# Reading a minibinder's interface with prophage protein gp16

Our target was the Mu-like prophage protein gp16 from Ruminococcus: MTTISTSQISRIYAAARDLGMSTKGDGDDLHALVYAVTGKDSIRQLTAAEAREVIRELDKRSAPPDANRRKPAPDPSVYPPGQMTPSQINKCWRLIYSVCESDPSEVPPADRLAGAAERFVGQRPNMMAKNPFRFFTQEQGSQLIESLKRLEYSAEVKKLKRDRKG

And here is the 69-residue minibinder we started from: MSRRERRARAIRRASRRANREAMRLERELAAERGGGRPTPEDVDELADLLAPLYQRHDRARERAFRRYP

Folding the sequences together gives this model.
């Protein structure tokens, strides 16, 4: 059985911190989660498989809970202030899929979104990461959303012109 | 320049620095494996490499809010 790696340990603590969980002291939030998922109360004693289960649970909690569900404004104490919010991220994905539907291309939606971010914000999200926008600010997210709305409008105009053939 | 504007600038600089470093780590990982398309294992390894950057980025953001409340 493969034991937990140093990288996995670091990722567990980083993800818990991003969620605002306590990670120190008896009965802290992180160790309570680890126990609930694995039955173990020591992170260093986890197997690599158990560590992946814990990481998956933490990642699930840091992503938007439901892309189609309306949700109240995020509590600033839960999300680091100034960071692109889950609501902003979700909106970007909705917009780029709308662009792809109205103006089809062989380029996958993730690559189109990354290209738009690079072009209009000057920063490319790392689409290989579980949260490609982890290092984006709330301001950058707002800029990207506004740019994507303009792309969506342009794509809809193109669709209307195609639909008028005949 | 106001404290709010100074804070926003500091956070934006930390954002760009962390993102550039993350992209560099991805490129270095690909080069160590001889290039080619990323695999699911590459994604997992990148996630592990990014963990320290998450911590550093958090600290930089917290510092900006302390300095420019």
């Amino acid at each position: 059985m493969t034991t937990i790696s140093t990288s996995q340990i670091s990722r567990i603590y980083a993800a818990a911190r991003d969620l605002g969980m306590s990670t120190k002291g008896d009965g802290d939030d992180l160790h309570a989660l680890v126990y609930a998922v694995t039955g173990k109360d020591s992170i260093r004693q986890l197997t690599a498989a158990e560590a992946r289960e814990v990481i998956r649970e933490l990642d699930k909690r840091s992503a938007p809970p439901d892309a189609n569900r309306r949700k109240p404004a995020p509590d600033p104490s839960v999300y680091p202030p100034g960071q692109m919010t889950p609501s902003q991220i979700n909106k970007c994905w909705r917009l780029i899929y709308s662009v792809c539907e109205s103006d089809p291309s062989e380029v996958p939606p993730a690559d189109r979104l990354a290209g738009a971010a690079e072009r209009f914000v000057g920063q490319r999200p790392n689409m290989m990461a579980k949260n490609p926008f982890r290092f984006f600010t709330q301001e950058q997210g707002s800029q990207l959303i506004e740019s994507l709305k303009r792309l969506e409008y342009s794509a809809e105009v193109k669709k209307l012109k195609r639909d008028r053939k005949g | 320049m106001s404290r709010r504007e100074r804070r926003a600038r500091a956070i934006r600089r930390a954002s760009r620095r962390a993102n550039r470093e993350a992209m560099r780590l991805e490129r270095e990982l690909a080069a160590e494996r001889g290039g080619g398309r990323p695999t699911p294992e590459d994604v997992d390894e990148l996630a592990d490499l990014l963990a320290p950057l998450y911590q550093r980025h958090d600290r930089a953001r917290e510092r900006a809010f302390r300095r420019y409340p």

The site consisted mostly of loops from two stretches of the target, P80 to Q83 and V121 to Q140. It offered hydrophobic side chains at M128 and F135, a positive charge at R134, and backbone groups available for hydrogen bonds. The binder laid two helices across it.

Every structure and binding outcome here was computed, and none was measured at the bench. Each design was made from, and compared with, the best sequence up to that point, which I'll call the parent sequence. Mutations always refer to the binder.

## 1. N19Q

Let's begin on the binder's first helix. N19Q lengthened an asparagine that rested against the target's Q123 and F135 and hydrogen-bonded to the backbone of its R124.

Predicted affinity fell sharply, and the parent sequence stayed. The variant could not be placed reliably, so we have no new contacts to read. Glutamine keeps the amide but adds a methylene, which may have carried the amide past its backbone partner.

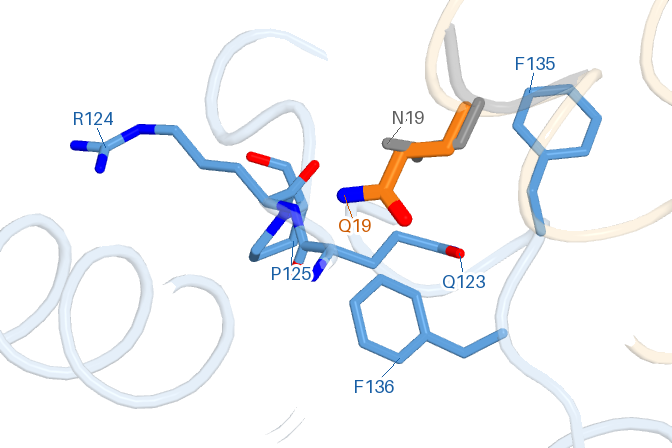
N19Q laid onto the parent's pose, with the old side chain in gray, the new one in orange, and target residues including Q123, R124 and F135 in blue. Throughout, dashed lines are the polar contacts of just the one model drawn; the text goes by what most predictions agree on, which may be fewer bonds.

## 2. D58W

Over on the second helix, D58W put tryptophan in place of an aspartate that formed a salt bridge with the target's R134.

This design was predicted to bind far more weakly, and its position on the target was uncertain. Losing the charge pair is a plausible cause, though the bulk of the indole could also have mattered.

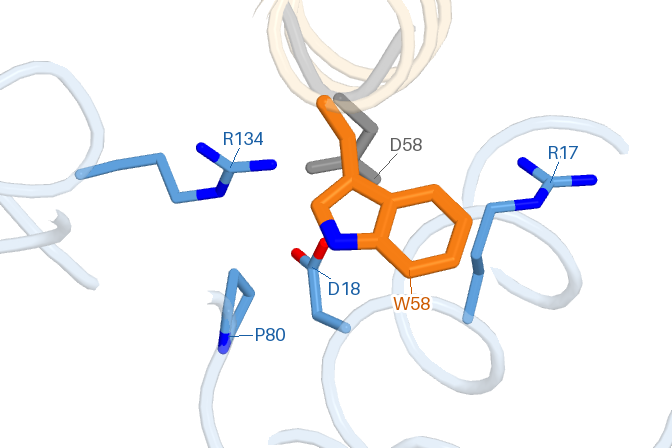
D58W laid onto the parent's pose, near target residues R17, D18, P80 and R134.

## 3. R61S

One turn along, R61S shortened an arginine that touched the target's P80 and hydrogen-bonded to its Q83, while sitting close to the like charge of its R134.

The mutation was predicted to be deleterious, and no dependable pose emerged. Presumably the arginine's contacts were worth more than any relief from repulsion.

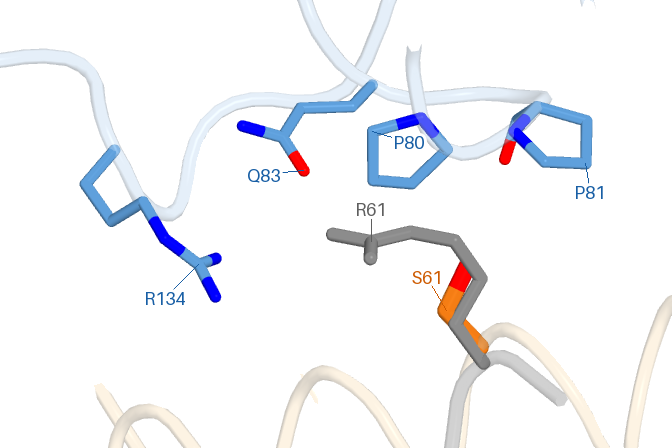
R61S overlaid on the parent's pose, with target residues P80, P81, Q83 and R134.

## 4. H57I

H57I exchanged a ring for a branched aliphatic side chain. The histidine, on the second helix, had hydrogen-bonded to the target's R134 and leaned against its F135.

Predicted affinity was much lower, with no trustworthy geometry to inspect. Isoleucine offers neither a polar group nor a flat face, and this design alone could not tell us which loss mattered.

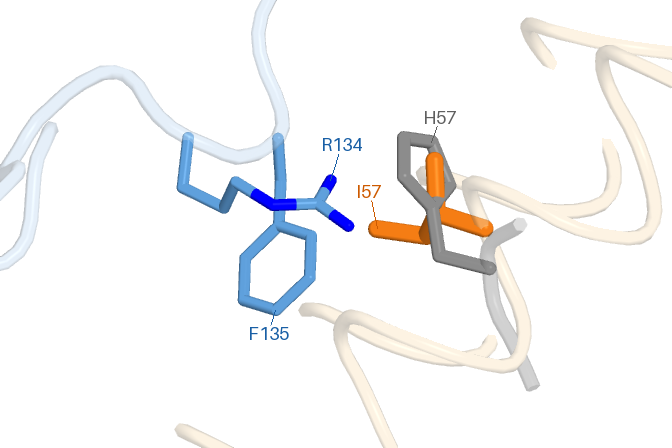
H57I laid onto the parent's pose, beside target residues R134 and F135.

## 5. I11Y

Back on the first helix, I11Y brought a larger, aromatic residue to a position touching the target's T137.

Predicted affinity was about the same, so the parent sequence stood. The tyrosine reached the target's G82 as well as T137, but the binder shifted, and its S15 lost hydrogen bonds to the target's Q123 and Q140. Gain and loss may have cancelled.

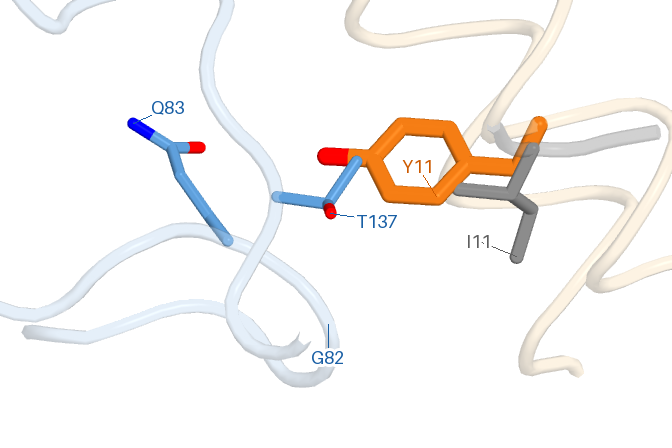
I11Y with the old binder laid onto the new pose, near target residues G82, Q83 and T137.

## 6. R12Y+H57F

Now consider a pair, R12Y+H57F. On the first helix, R12 had formed a salt bridge with the target's E139. H57, you'll remember, contacted the target's R134 and F135.

The design was predicted to bind far more tightly and became the parent sequence. Y12 lay against the target's Q140, and F57 against its Q83 and F135. Elsewhere, the binder's D42, V43 and F65 picked up the target's M128, K130 and G82, respectively.

We can't divide the credit between the mutations. Still, the histidine's hydrogen bond was dispensable here, which suggests that what isoleucine had lacked was a flat ring to set against the target's F135.

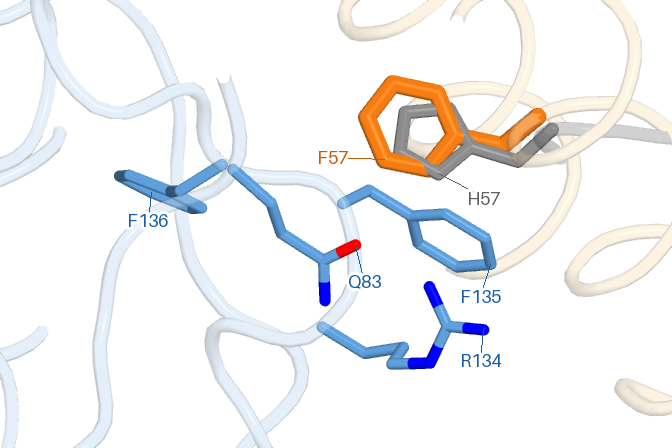
H57F with the old binder laid onto the new pose, among target residues Q83, R134, F135 and F136.

## 7. E32T+F65L

E32T+F65L also altered both helices. E32, on the first, only grazed the target's T2 and A48, while F65, on the second, covered its P81 and G82.

Predicted affinity fell, and neither mutation was kept. T32 found no consistent partner, and L65 held the target's P81 but lost G82. Aromatic rings sit well against proline and glycine, so I suspect the lost phenylalanine. However, threonine is a poorer helix former than glutamate and could share the blame.

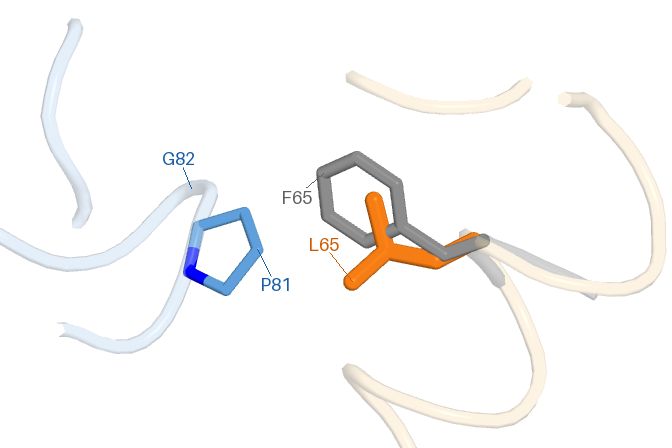
F65L beside target residues P81 and G82.

## 8. Y12L

Y12L replaced the tyrosine lying against the target's Q140 with a smaller, aliphatic residue.

This was predicted to be beneficial, and it was carried forward. Leucine kept the Q140 contact. The binder's R16 gained a hydrogen bond to the backbone of the target's V121, although the binder's L29 lost touch with the target's M128. Perhaps the smaller side chain, which also favors helices, let this stretch settle more comfortably.

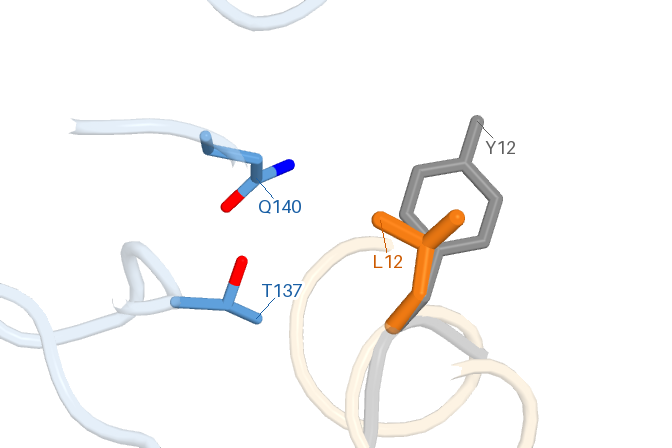
Y12L with the old binder laid onto the new pose, near target residues T137 and Q140.

## 9. L53A

L53A trimmed a second-helix leucine, one of several binder residues around the target's F135.

The mutation was predicted to be neutral and was not retained. Alanine still reached F135, so the outer part of the leucine apparently added little.

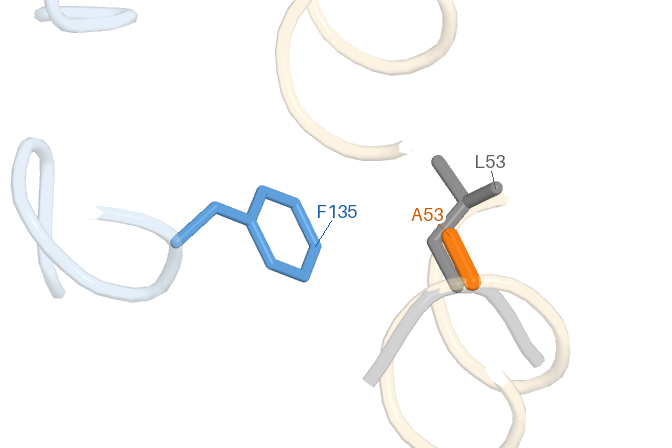
L53A next to target residue F135.

## 10. N19R

N19R put a long, charged side chain where asparagine met the target's Q123 and F135 and bonded to the backbone of its R124.

The design was predicted to bind much more weakly, without a reliable pose. Taken with glutamine, this suggests that the position needed a short polar group with asparagine's particular reach.

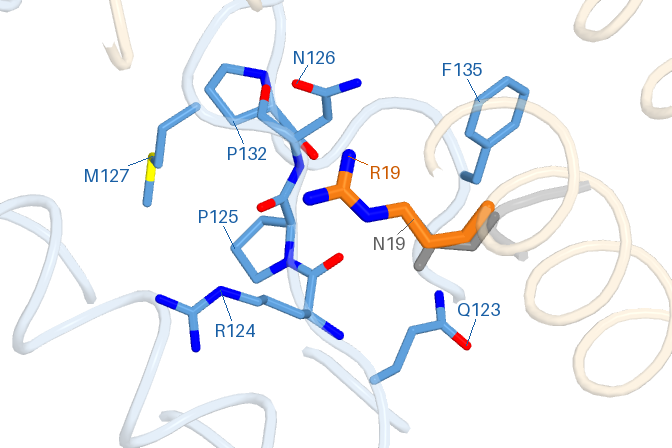
N19R overlaid on the parent's pose, with target residues including Q123, R124, N126 and F135.

## 11. L46S

L46S made a second-helix position small and polar. The leucine there had nestled against the target's M128.

Predicted affinity was lower, so leucine stayed. Serine made no lasting contact with the target, and a gained contact between the binder's R61 and the target's P80 did not compensate. The likely cost was reduced hydrophobic cover for the methionine.

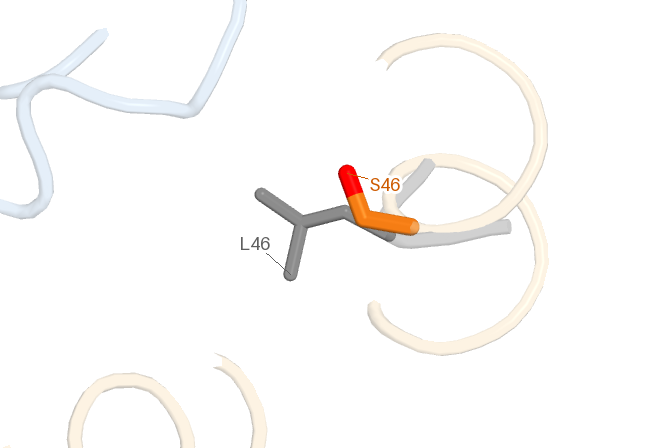
L46S with the old binder laid onto the new pose and no target residue near enough to draw.

## 12. Y54E

Y54E placed an acid in the middle of the second helix, where tyrosine had lain against the target's R134 and F135.

Predicted affinity rose, giving us a new parent sequence. Glutamate touched the same residues, and a salt bridge appeared elsewhere, between the binder's D44 and the target's K130. Notice that E54 showed no salt bridge of its own. Its negative charge may simply have suited this positively charged target loop.

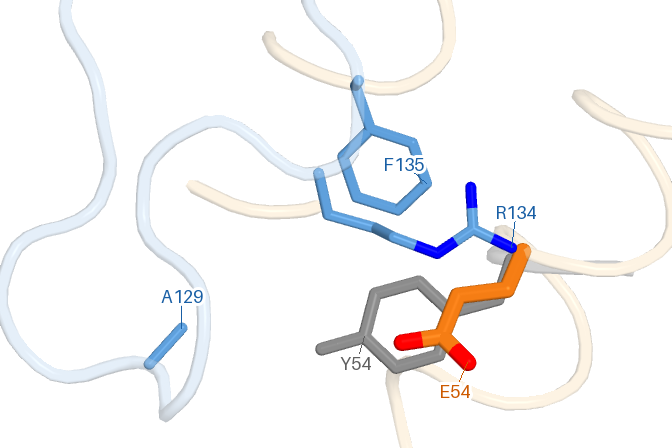
Y54E with target residues A129, R134 and F135.

## 13. I11E

I11E introduced another glutamate, this time for the isoleucine against the target's T137.

The design was predicted to bind more weakly and was set aside. E11 only brushed the target's P81, G82 and T137, and the binder's F57 lost contact with the target's Q83. Since tyrosine had been tolerated, this position probably needed some nonpolar bulk, with latitude in its shape.

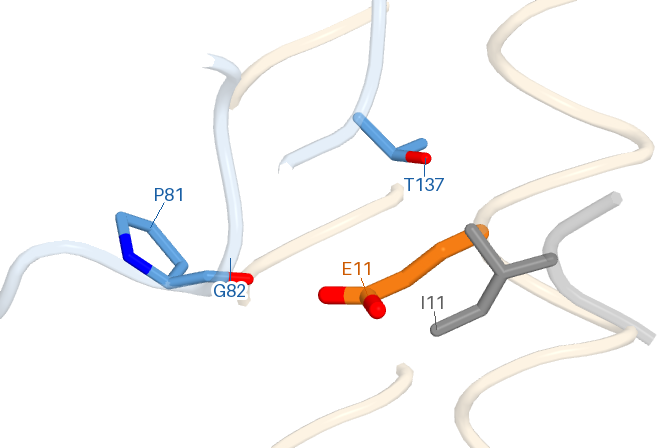
I11E near target residues P81, G82 and T137.

## 14. V43Y

Near the start of the second helix, V43Y enlarged a valine that touched the target's K130.

Predicted affinity hardly moved, and valine remained. Tyrosine met the target's M128 instead, while the salt bridge from the binder's D44 to the target's K130 disappeared. That looks like a roughly even trade.

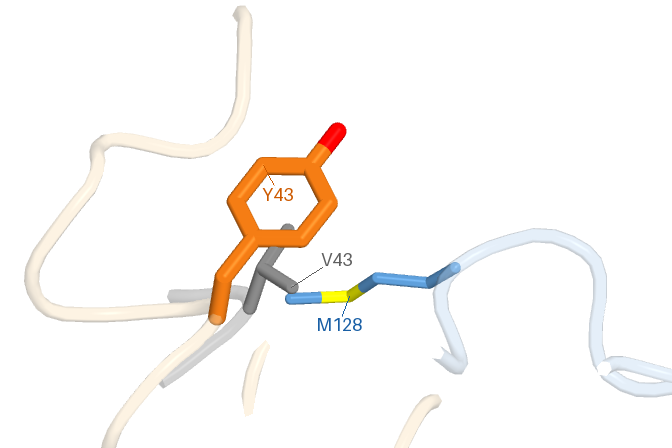
V43Y with the old binder laid onto the new pose, beside target residue M128.

## 15. S15Q

S15Q lengthened a polar residue on the first helix. The serine had hydrogen-bonded to the target's Q123 and Q140 and to the backbone of its F135.

The mutation was predicted to be strongly deleterious, and the binder's placement became uncertain. Glutamine can form hydrogen bonds too, but it probably could not fit where the small hydroxyl had sat.

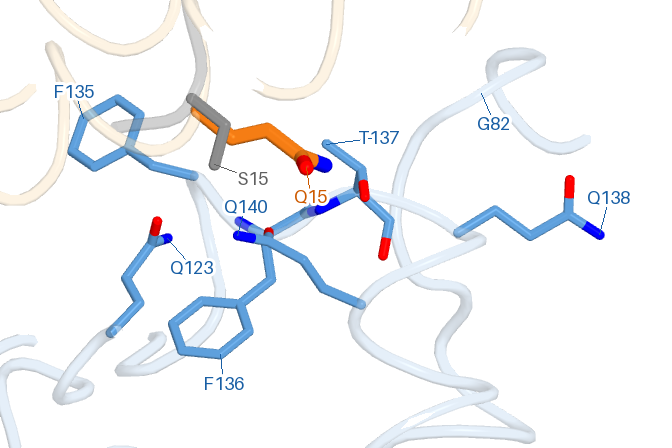
S15Q laid onto the parent's pose, among target residues including Q123, F135 and Q140.

## 16. S15F

S15F swapped that same serine, with its bonds to the target's Q123, Q140 and F135, for a hydrophobic ring.

Here predicted affinity fell steeply, so serine stayed. Phenylalanine touched the target's G82, Q83, F135, F136 and T137, but with the binder in a different pose. As with glutamine, the likely trouble was size, and the new contacts did not make up for the original arrangement.

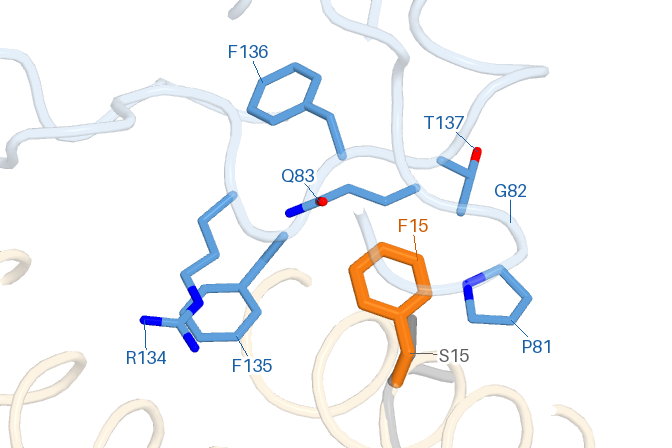
S15F with the old binder laid onto the new pose, among target residues including G82, Q83, F135, F136 and T137.

## 17. P38W

In the loop between the binder's helices, P38W replaced a proline resting on the target's M128.

Predicted affinity was essentially unchanged, and the parent sequence stood. Tryptophan also contacted M128, while the binder's R61 gained a hydrogen bond to the target's Q83 but came near its like-charged R134. The larger ring apparently offered no net advantage.

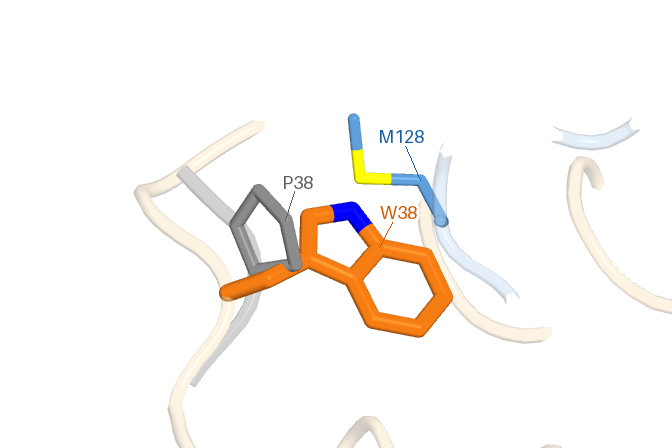
P38W with the old binder laid onto the new pose, next to target residue M128.

## What this target wants from a binder

The best sequence overall came from design 12. It carried R12L+Y54E+H57F relative to the start and was predicted to bind far more tightly, with a confidently modelled interface.

Here is its sequence: MSRRERRARAILRASRRANREAMRLERELAAERGGGRPTPEDVDELADLLAPLEQRFDRARERAFRRYP

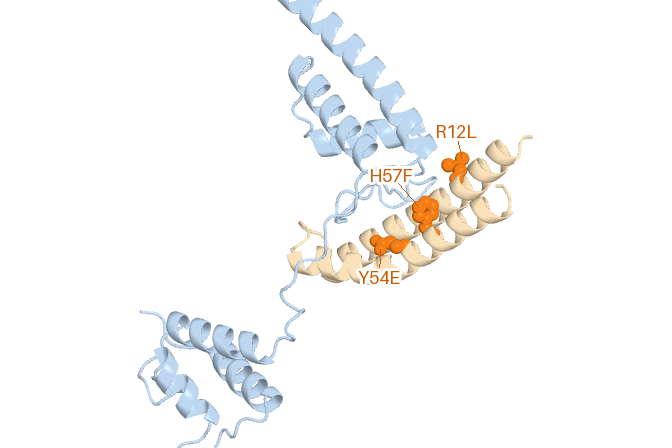
The whole final complex, with the target in pale blue, the binder in pale orange, and side chains that differ from the start as orange spheres.

So what should you take away? On the binder's first helix, the predictions favored short polar residues that bonded to the target's backbone: serine at 15 and asparagine at 19. Nearby, they favored nonpolar bulk at 11, against the target's T137, and leucine over tyrosine at 12, against its Q140.

On the second helix, they favored aspartate at 58 and glutamate at 54 beside the target's R134, leucine at 46 against its M128, and arginine at 61 along its P80 to Q83 loop. Phenylalanine looked suitable at 57, against the target's F135, and at 65, against its P81 and G82, although both readings rested partly on paired mutations. Binder positions 38, 43 and 53 each tolerated the one substitution tried.

The predictions argued against an acid at binder position 11 and serine at 46 or 61. Above all, they argued against enlarging 15 or 19, trading the ring at 57 for isoleucine, or putting tryptophan in place of the salt-bridging aspartate at 58.